Scientist: The target is bacterial molybdenum cofactor biosynthesis protein B: MIKVGIVTISDSCSKKTHEDESGPMIKKMVEAKGLKVERHEIVPDEREAIKSAVINMVDVMKLDMVLTTGGTGIGPRDVTPEAVKPLLDKELPGVSEQIRRIGAQNSPRAILSRGLAGVRRQSLIVNLPGSPRGVEESLNAILDVLIHSVDMIHGKGH

The starting binder is: REARDSAEDARILGRYISREQLRELKRTLEEESDGDGRRLMRIFLRNFIRQHLGRDPSEAAYRAVEAL

Folding the sequences together gives this model.
Amino acid sequence: MIKVGIVTISDSCSKKTHEDESGPMIKKMVEAKGLKVERHEIVPDEREAIKSAVINMVDVMKLDMVLTTGGTGIGPRDVTPEAVKPLLDKELPGVSEQIRRIGAQNSPRAILSRGLAGVRRQSLIVNLPGSPRGVEESLNAILDVLIHSVDMIHGKGH
Amino acid sequence: REARDSAEDARILGRYISREQLRELKRTLEEESDGDGRRLMRIFLRNFIRQHLGRDPSEAAYRAVEAL
């Protein structure tokens, strides 16, 4: 069973001044595909907080897939790609390109997203958009491929 | 009070993260931090305790994790 970690990256959600709707959307959609959400953390838009949460989920908890939401735009507090990029052993730019392509069908501003996808050790890491709608659109487009990629990361071949 | 907060901190951490996992986390954060692993570990603990208890960790909790 594929084990999933969710990181919501949001100053307001971490201060509890806004309710996280994107993390629960991720949970709903991955569990509908038979995956298990083992951990959901909410962290502020800070590189070290993001990095520490992802490292714990990948290196210590050894989750198969870490899905982040938030912090991928061009605003002054948007630092998720900078936190995640140093952690990746391999980049999967096609995943991020597909997320932007699908998002751009409904909002041209999706091309401004700086989200990344890649592999660290035995885990897939994917930056998703911050909104529940963006999460839904992205996962509708890519989740089946991400599930298959976990077997590839683990070297499952004959 | 510091002693009460310290006991709560230990209890919530132990609920989610074993001592061995905390040692492993400390080691990994040191490797990924360019020598700043102590700061990253403190940031992790702060965010973890804030999420579950709504307050900052006690100084005893910081010291206990640093001593691992």

Colleague: All structures and binding effects here are computed predictions, not laboratory measurements.

Scientist: Gain, loss or no change from the binder's Gln21 to Leu?

Colleague: A large predicted loss. Gln21, on the second helix, rests against target Val60. Leucine might seem a natural partner for valine, yet the variant has no reliable bound arrangement, and that contact doesn't explain why.

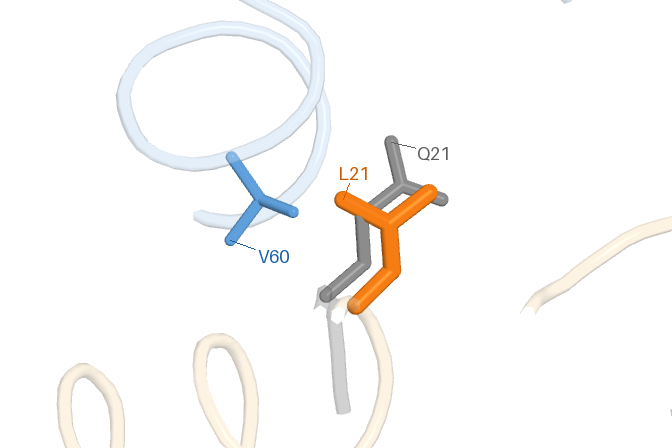
Gln21 to Leu near target Val60, with the old side chain gray, the new one orange and target residues blue. Throughout, dashed lines are the polar contacts of just the one model drawn; the discussion ignores those that don't recur across predictions.

Scientist: What happens to binding if we go with Phe44 to Leu?

Colleague: Predicted binding gets much weaker. Phe44, on the third helix, lies against target Ser52 and Asn56. With leucine the binder can't be placed confidently, perhaps because that surface needs a broad, flat ring.

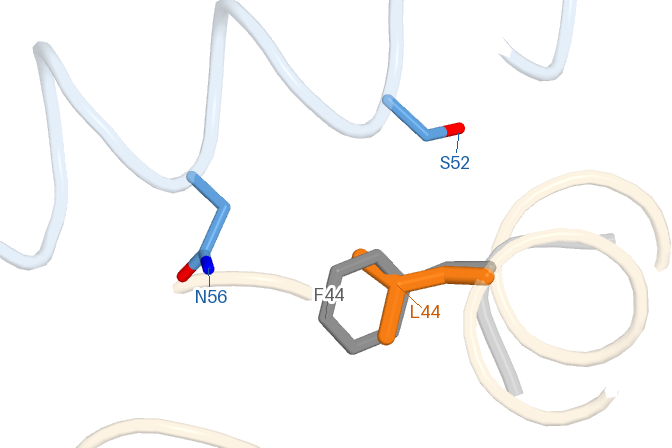
Phe44 to Leu, with target Ser52 and Asn56.

Scientist: How would Leu25 to Arg change engagement with the target?

Colleague: It weakens modelled engagement. Leu25, on the second helix, covers target Asn56 and Val60. Arginine gains a salt bridge to target Glu41 and hydrogen bonds to Ser52, but leaves Val60 and approaches the target's positive Arg39. Binder Gln21 also loses Val60. Nonpolar packing seems worth more here.

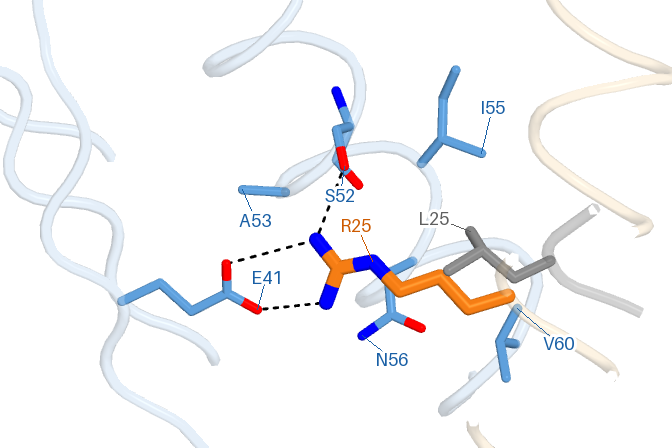
Leu25 to Arg, with target Glu41, Ser52, Asn56 and Val60.

Scientist: Does Glu32 to Gln, with Gln51 to Glu, render the binder less effective?

Colleague: Yes, far less by prediction, with no dependable complex. Glu32, on the second helix, loses the charge that pairs with target Arg120. Gln51, on the third, normally hydrogen-bonds to the backbone of target His40 and Ile42, and glutamate would put negative charge beside target Glu41. Either could be responsible.

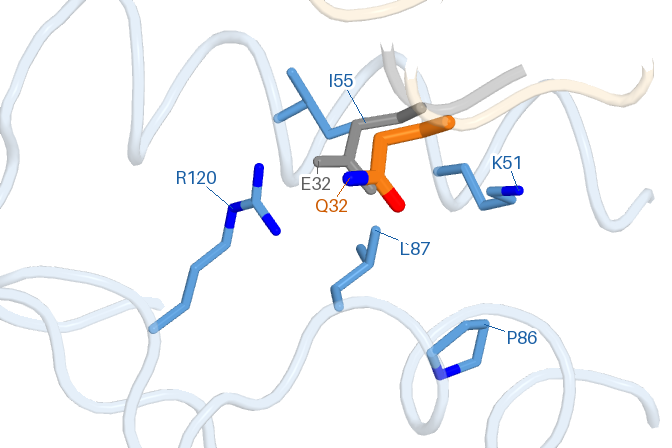
Glu32 to Gln, with target Lys51, Ile55 and Arg120.

Scientist: Quick question: does Glu32 to Arg improve binding?

Colleague: No, it's predicted to bind worse. Contact with target Ile55 survives, but the backbone hydrogen bond to Lys51 goes, and the salt bridge to Arg120 becomes a meeting of like charges. That suggests this position needs an acid.

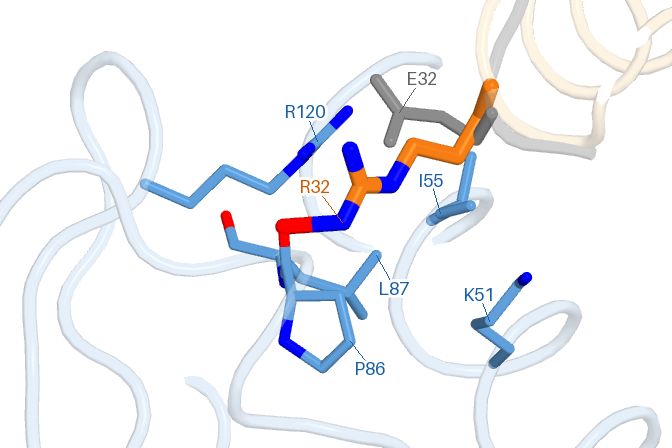
Glu32 to Arg, with target Lys51, Ile55 and Arg120.

Scientist: Gain, loss or no change from Leu29 to Trp?

Colleague: A large computed loss, with no convincing placement. Leu29, on the second helix, fits against target Ser52 and Ile55, where tryptophan's double ring is probably too bulky.

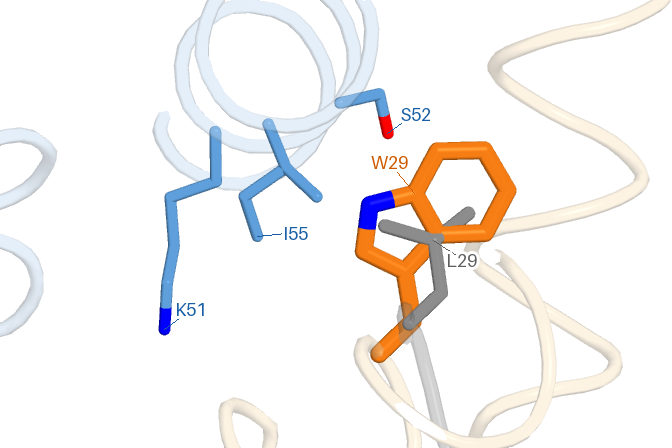
Leu29 to Trp, with target Lys51, Ser52 and Ile55.

Scientist: What happens with Leu40 to Glu plus Phe48 to Trp?

Colleague: Predicted binding drops sharply, leaving the complex uncertain. On the third helix, Leu40 leans on target Glu48, while Phe48 only grazes target Arg39 and Glu41. Setting an acid against Glu48 could be costly, but so could the larger ring.

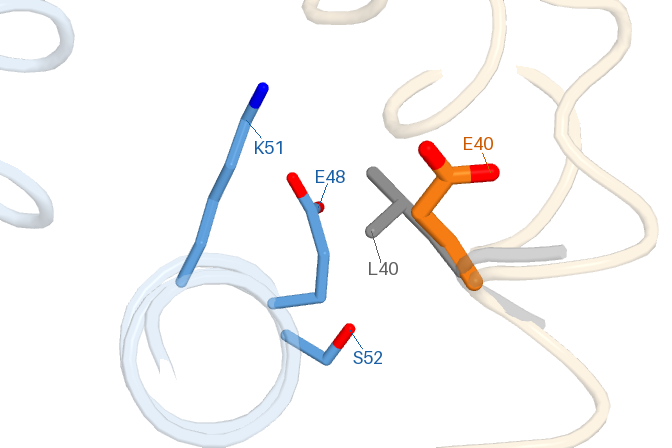
Leu40 to Glu, with target Glu48, Lys51 and Ser52.

Scientist: How would Asn47 to Thr change engagement?

Colleague: It strengthens predicted engagement, so this variant becomes the incumbent. This third-helix position trades contact with target Pro44 for Val43, and binder Phe48 settles against target Glu41. Threonine's methyl group plausibly suits the nonpolar valine.

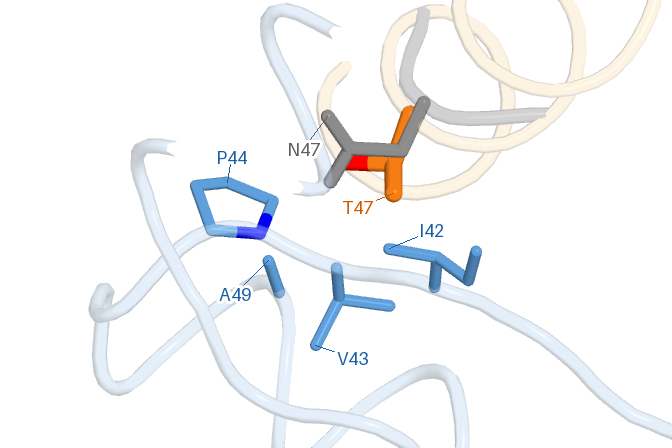
Asn47 to Thr, with target Val43 and Pro44.

Scientist: Does Thr28 to Ile, with Ile43 to Lys, make the binder less effective?

Colleague: Yes, less effective than the incumbent in the model. Ile28, on the second helix, keeps threonine's contacts with target Ile55 and Asp59. Lys43, on the third, still touches target Glu48 and Ala49 and adds a salt bridge to Glu46. However, binder Glu24 loses its bridge to target Lys62. Neither substitution can be blamed separately.

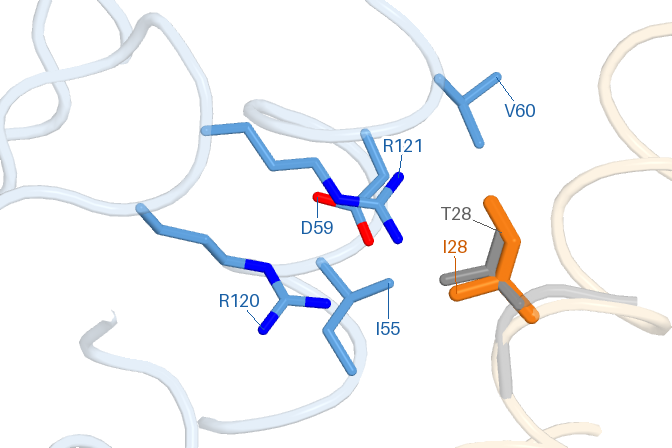
Thr28 to Ile, with target Ile55 and Asp59.

Scientist: Does Asp34 to Gly, with Thr47 to Asn, make it bind better?

Colleague: No, it's expected to bind worse. Loop position 34 has no lasting target contact either way. Asn47 returns from target Val43 to Pro44, while binder Phe48 loses target Glu41 and binder Glu32 loses its hydrogen bond to target Lys51. That fits the earlier preference for threonine, though glycine's flexibility may contribute.

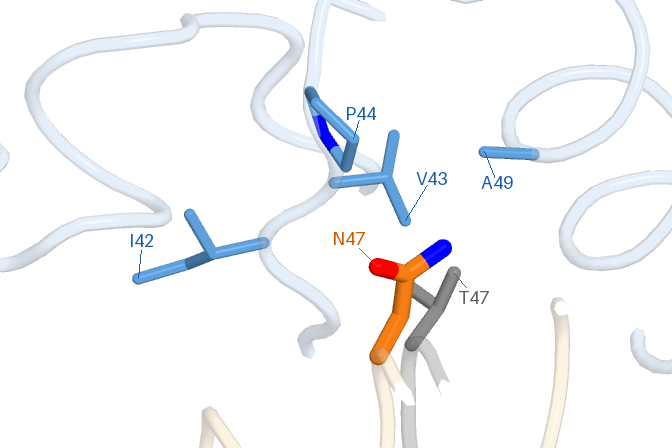
Thr47 to Asn, with target Val43 and Pro44.

Scientist: Gain, loss or no change from the binder's Arg39 to His?

Colleague: A predicted loss. From the third helix, arginine lies along target Glu48 and forms a salt bridge with it. Histidine, shorter and mostly neutral, hardly reaches it, and nothing appears to compensate.

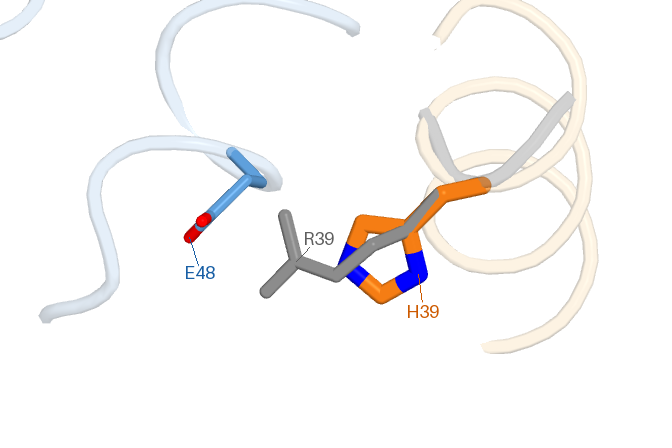
Binder Arg39 to His, with target Glu48.

Scientist: What happens to binding with Glu30 to Arg?

Colleague: It improves in the prediction, giving a new incumbent. Neither side chain at this second-helix position steadily touches the target, although binder Glu32 now packs against target Arg120. The effect is presumably indirect, and the contacts don't reveal how it arises.

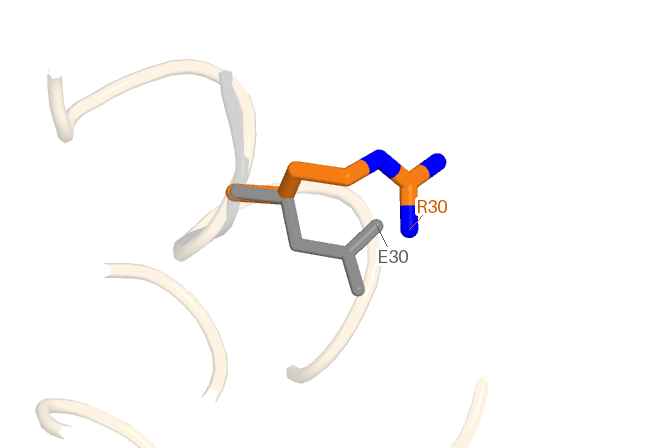
Glu30 to Arg, with no target residue close enough to draw.

Scientist: How would Ile17 to Tyr change engagement?

Colleague: It weakens computed engagement. Ile17, in a loop, just brushes target Arg39. Tyrosine hydrogen-bonds to Arg39 and Asn56 and rests on Asn56 and Val60. But binder Glu32, Phe44 and Thr47 lose their packing against target Arg120, Ser52 and Val43, respectively. The larger side chain may be shifting the whole binder.

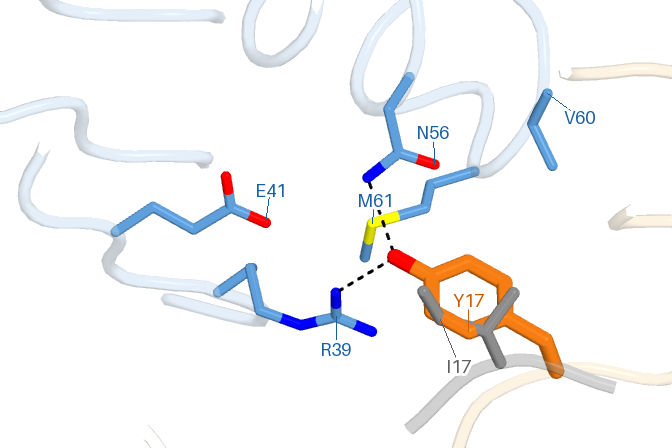
Ile17 to Tyr, with target Arg39, Asn56 and Val60.

Scientist: Does Leu40 to His, with Phe44 to Gln, render the binder less effective?

Colleague: Yes, predicted binding is far poorer, with no trustworthy arrangement. Polar side chains replace the hydrophobic pair covering target Glu48, Ser52 and Asn56. Their shares can't be separated, though Phe44 has already proved sensitive alone.

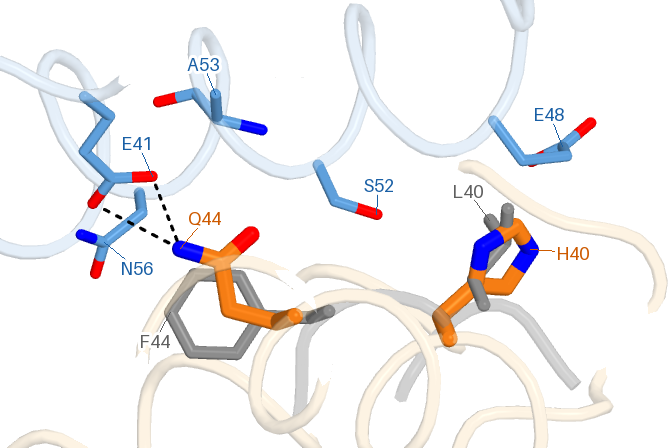
Phe44 to Gln and Leu40 to His, with target Glu48, Ser52 and Asn56.

Scientist: Does Thr28 to Ser, with His52 to Arg, improve binding?

Colleague: Yes, predicted binding goes up, and both join the incumbent. Ser28 gives up target Ile55 but hydrogen-bonds to Asp59. On the third helix, His52 scarcely reaches target Glu41, whereas arginine forms a salt bridge with it. These gains seem to outweigh arginine's nearness to target Arg39 and binder Phe48's lost contact with Glu41. Credit belongs to the pair.

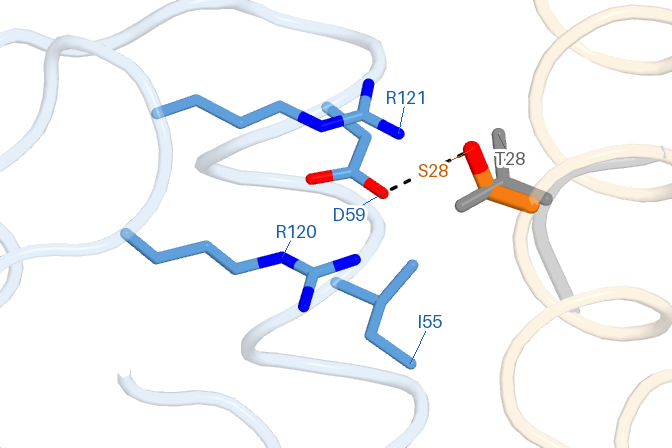
Thr28 to Ser, with target Ile55 and Asp59.

Scientist: Gain, loss or no change from Leu25 to Phe plus Arg39 to Asp?

Colleague: Essentially no predicted change, so the incumbent stays. Phe25 keeps target Asn56 and Val60 and adds Ser52 and Ile55, while binder Phe44 gains target Ala53. Asp39 loses the salt bridge and packing with target Glu48. Broader packing may offset that loss, but neither substitution appears alone.

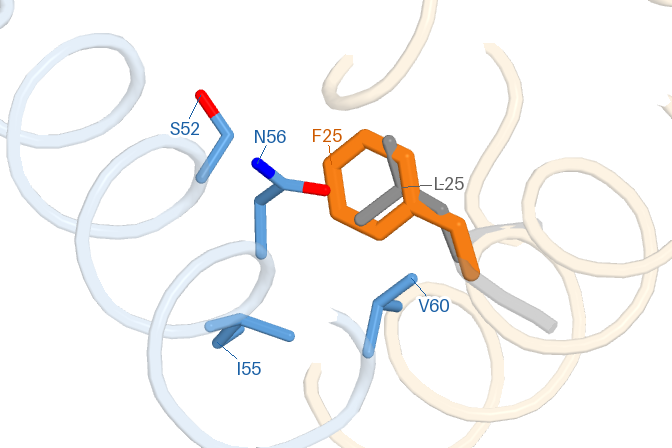
Leu25 to Phe, with target Ser52, Ile55, Asn56 and Val60.

Scientist: What happens if we go with Gln51 to Asn?

Colleague: Predicted binding is roughly unchanged, and Gln51 stays. Asparagine loses the packing on target Glu41 and Ile42 and a backbone hydrogen bond to Lys16. It keeps the hydrogen bond to Ile42's backbone and adds one to Glu41, so either amide seems to suit this strand.

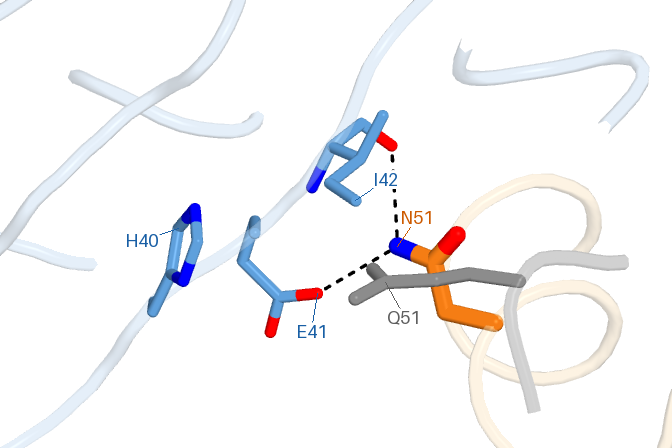
Gln51 to Asn, with target His40, Glu41 and Ile42.

Scientist: How would Phe44 to Met change engagement?

Colleague: It greatly weakens modelled engagement. Methionine only skims target Ser52 and loses Asn56. As with leucine, being hydrophobic apparently can't replace the ring's shape.

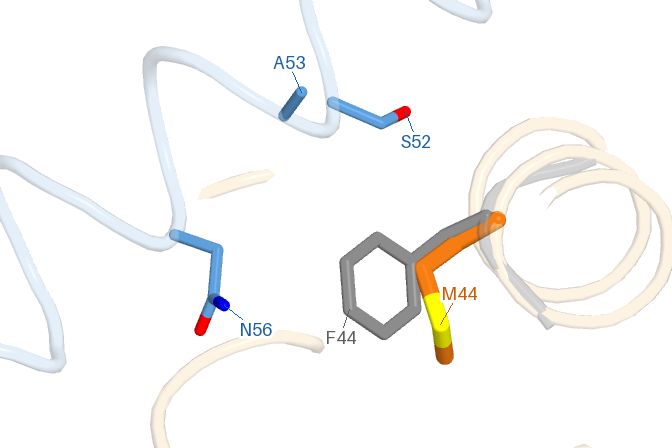
Phe44 to Met, with target Ser52, Ala53 and Asn56.

Scientist: Which design comes out best overall?

Colleague: The one carrying Thr28 to Ser, Glu30 to Arg, Asn47 to Thr and His52 to Arg. It is predicted to bind far better than the start, with a confidently modelled interface: REARDSAEDARILGRYISREQLRELKRSLREESDGDGRRLMRIFLRTFIRQRLGRDPSEAAYRAVEAL

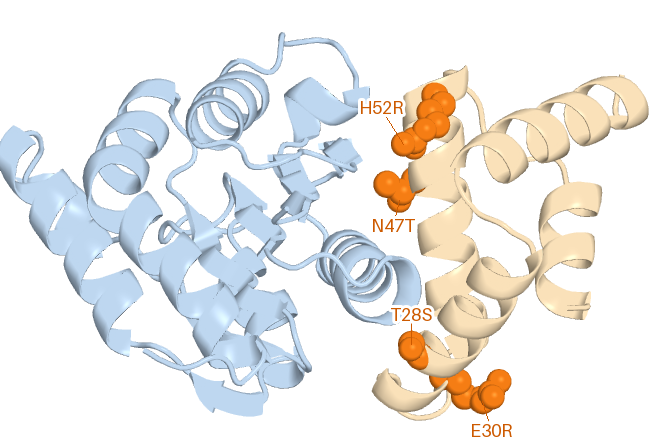
The final complex, with the target pale blue, the binder pale orange and side chains that differ from the start as orange spheres.

Scientist: So what does this target want from a binder?

Colleague: The predictions favor hydrophobic cover for the target helix running from Glu48 to Val60. That means the binder's Phe44 ring against Ser52 and Asn56, leucines at 29 and 40, and leucine or possibly phenylalanine at 25.

Around that patch, they favor matched charges: binder Glu32 with target Arg120, and binder Arg39 with target Glu48, though extra packing may make up for the latter. Along the target's strand, they favor Thr47 against Val43 and an amide at 51 bonding to Ile42's backbone. Ser28 and Arg52 help as a pair, facing target Asp59 and Glu41, and Arg30 helps without touching the target.

They argue against giving up the ring at 44, adding bulk at 17 or 29, putting arginine at 25 or 32, and replacing Gln21 with leucine. A new hydrogen bond or salt bridge is no assurance of a predicted gain when existing contacts are lost along the way.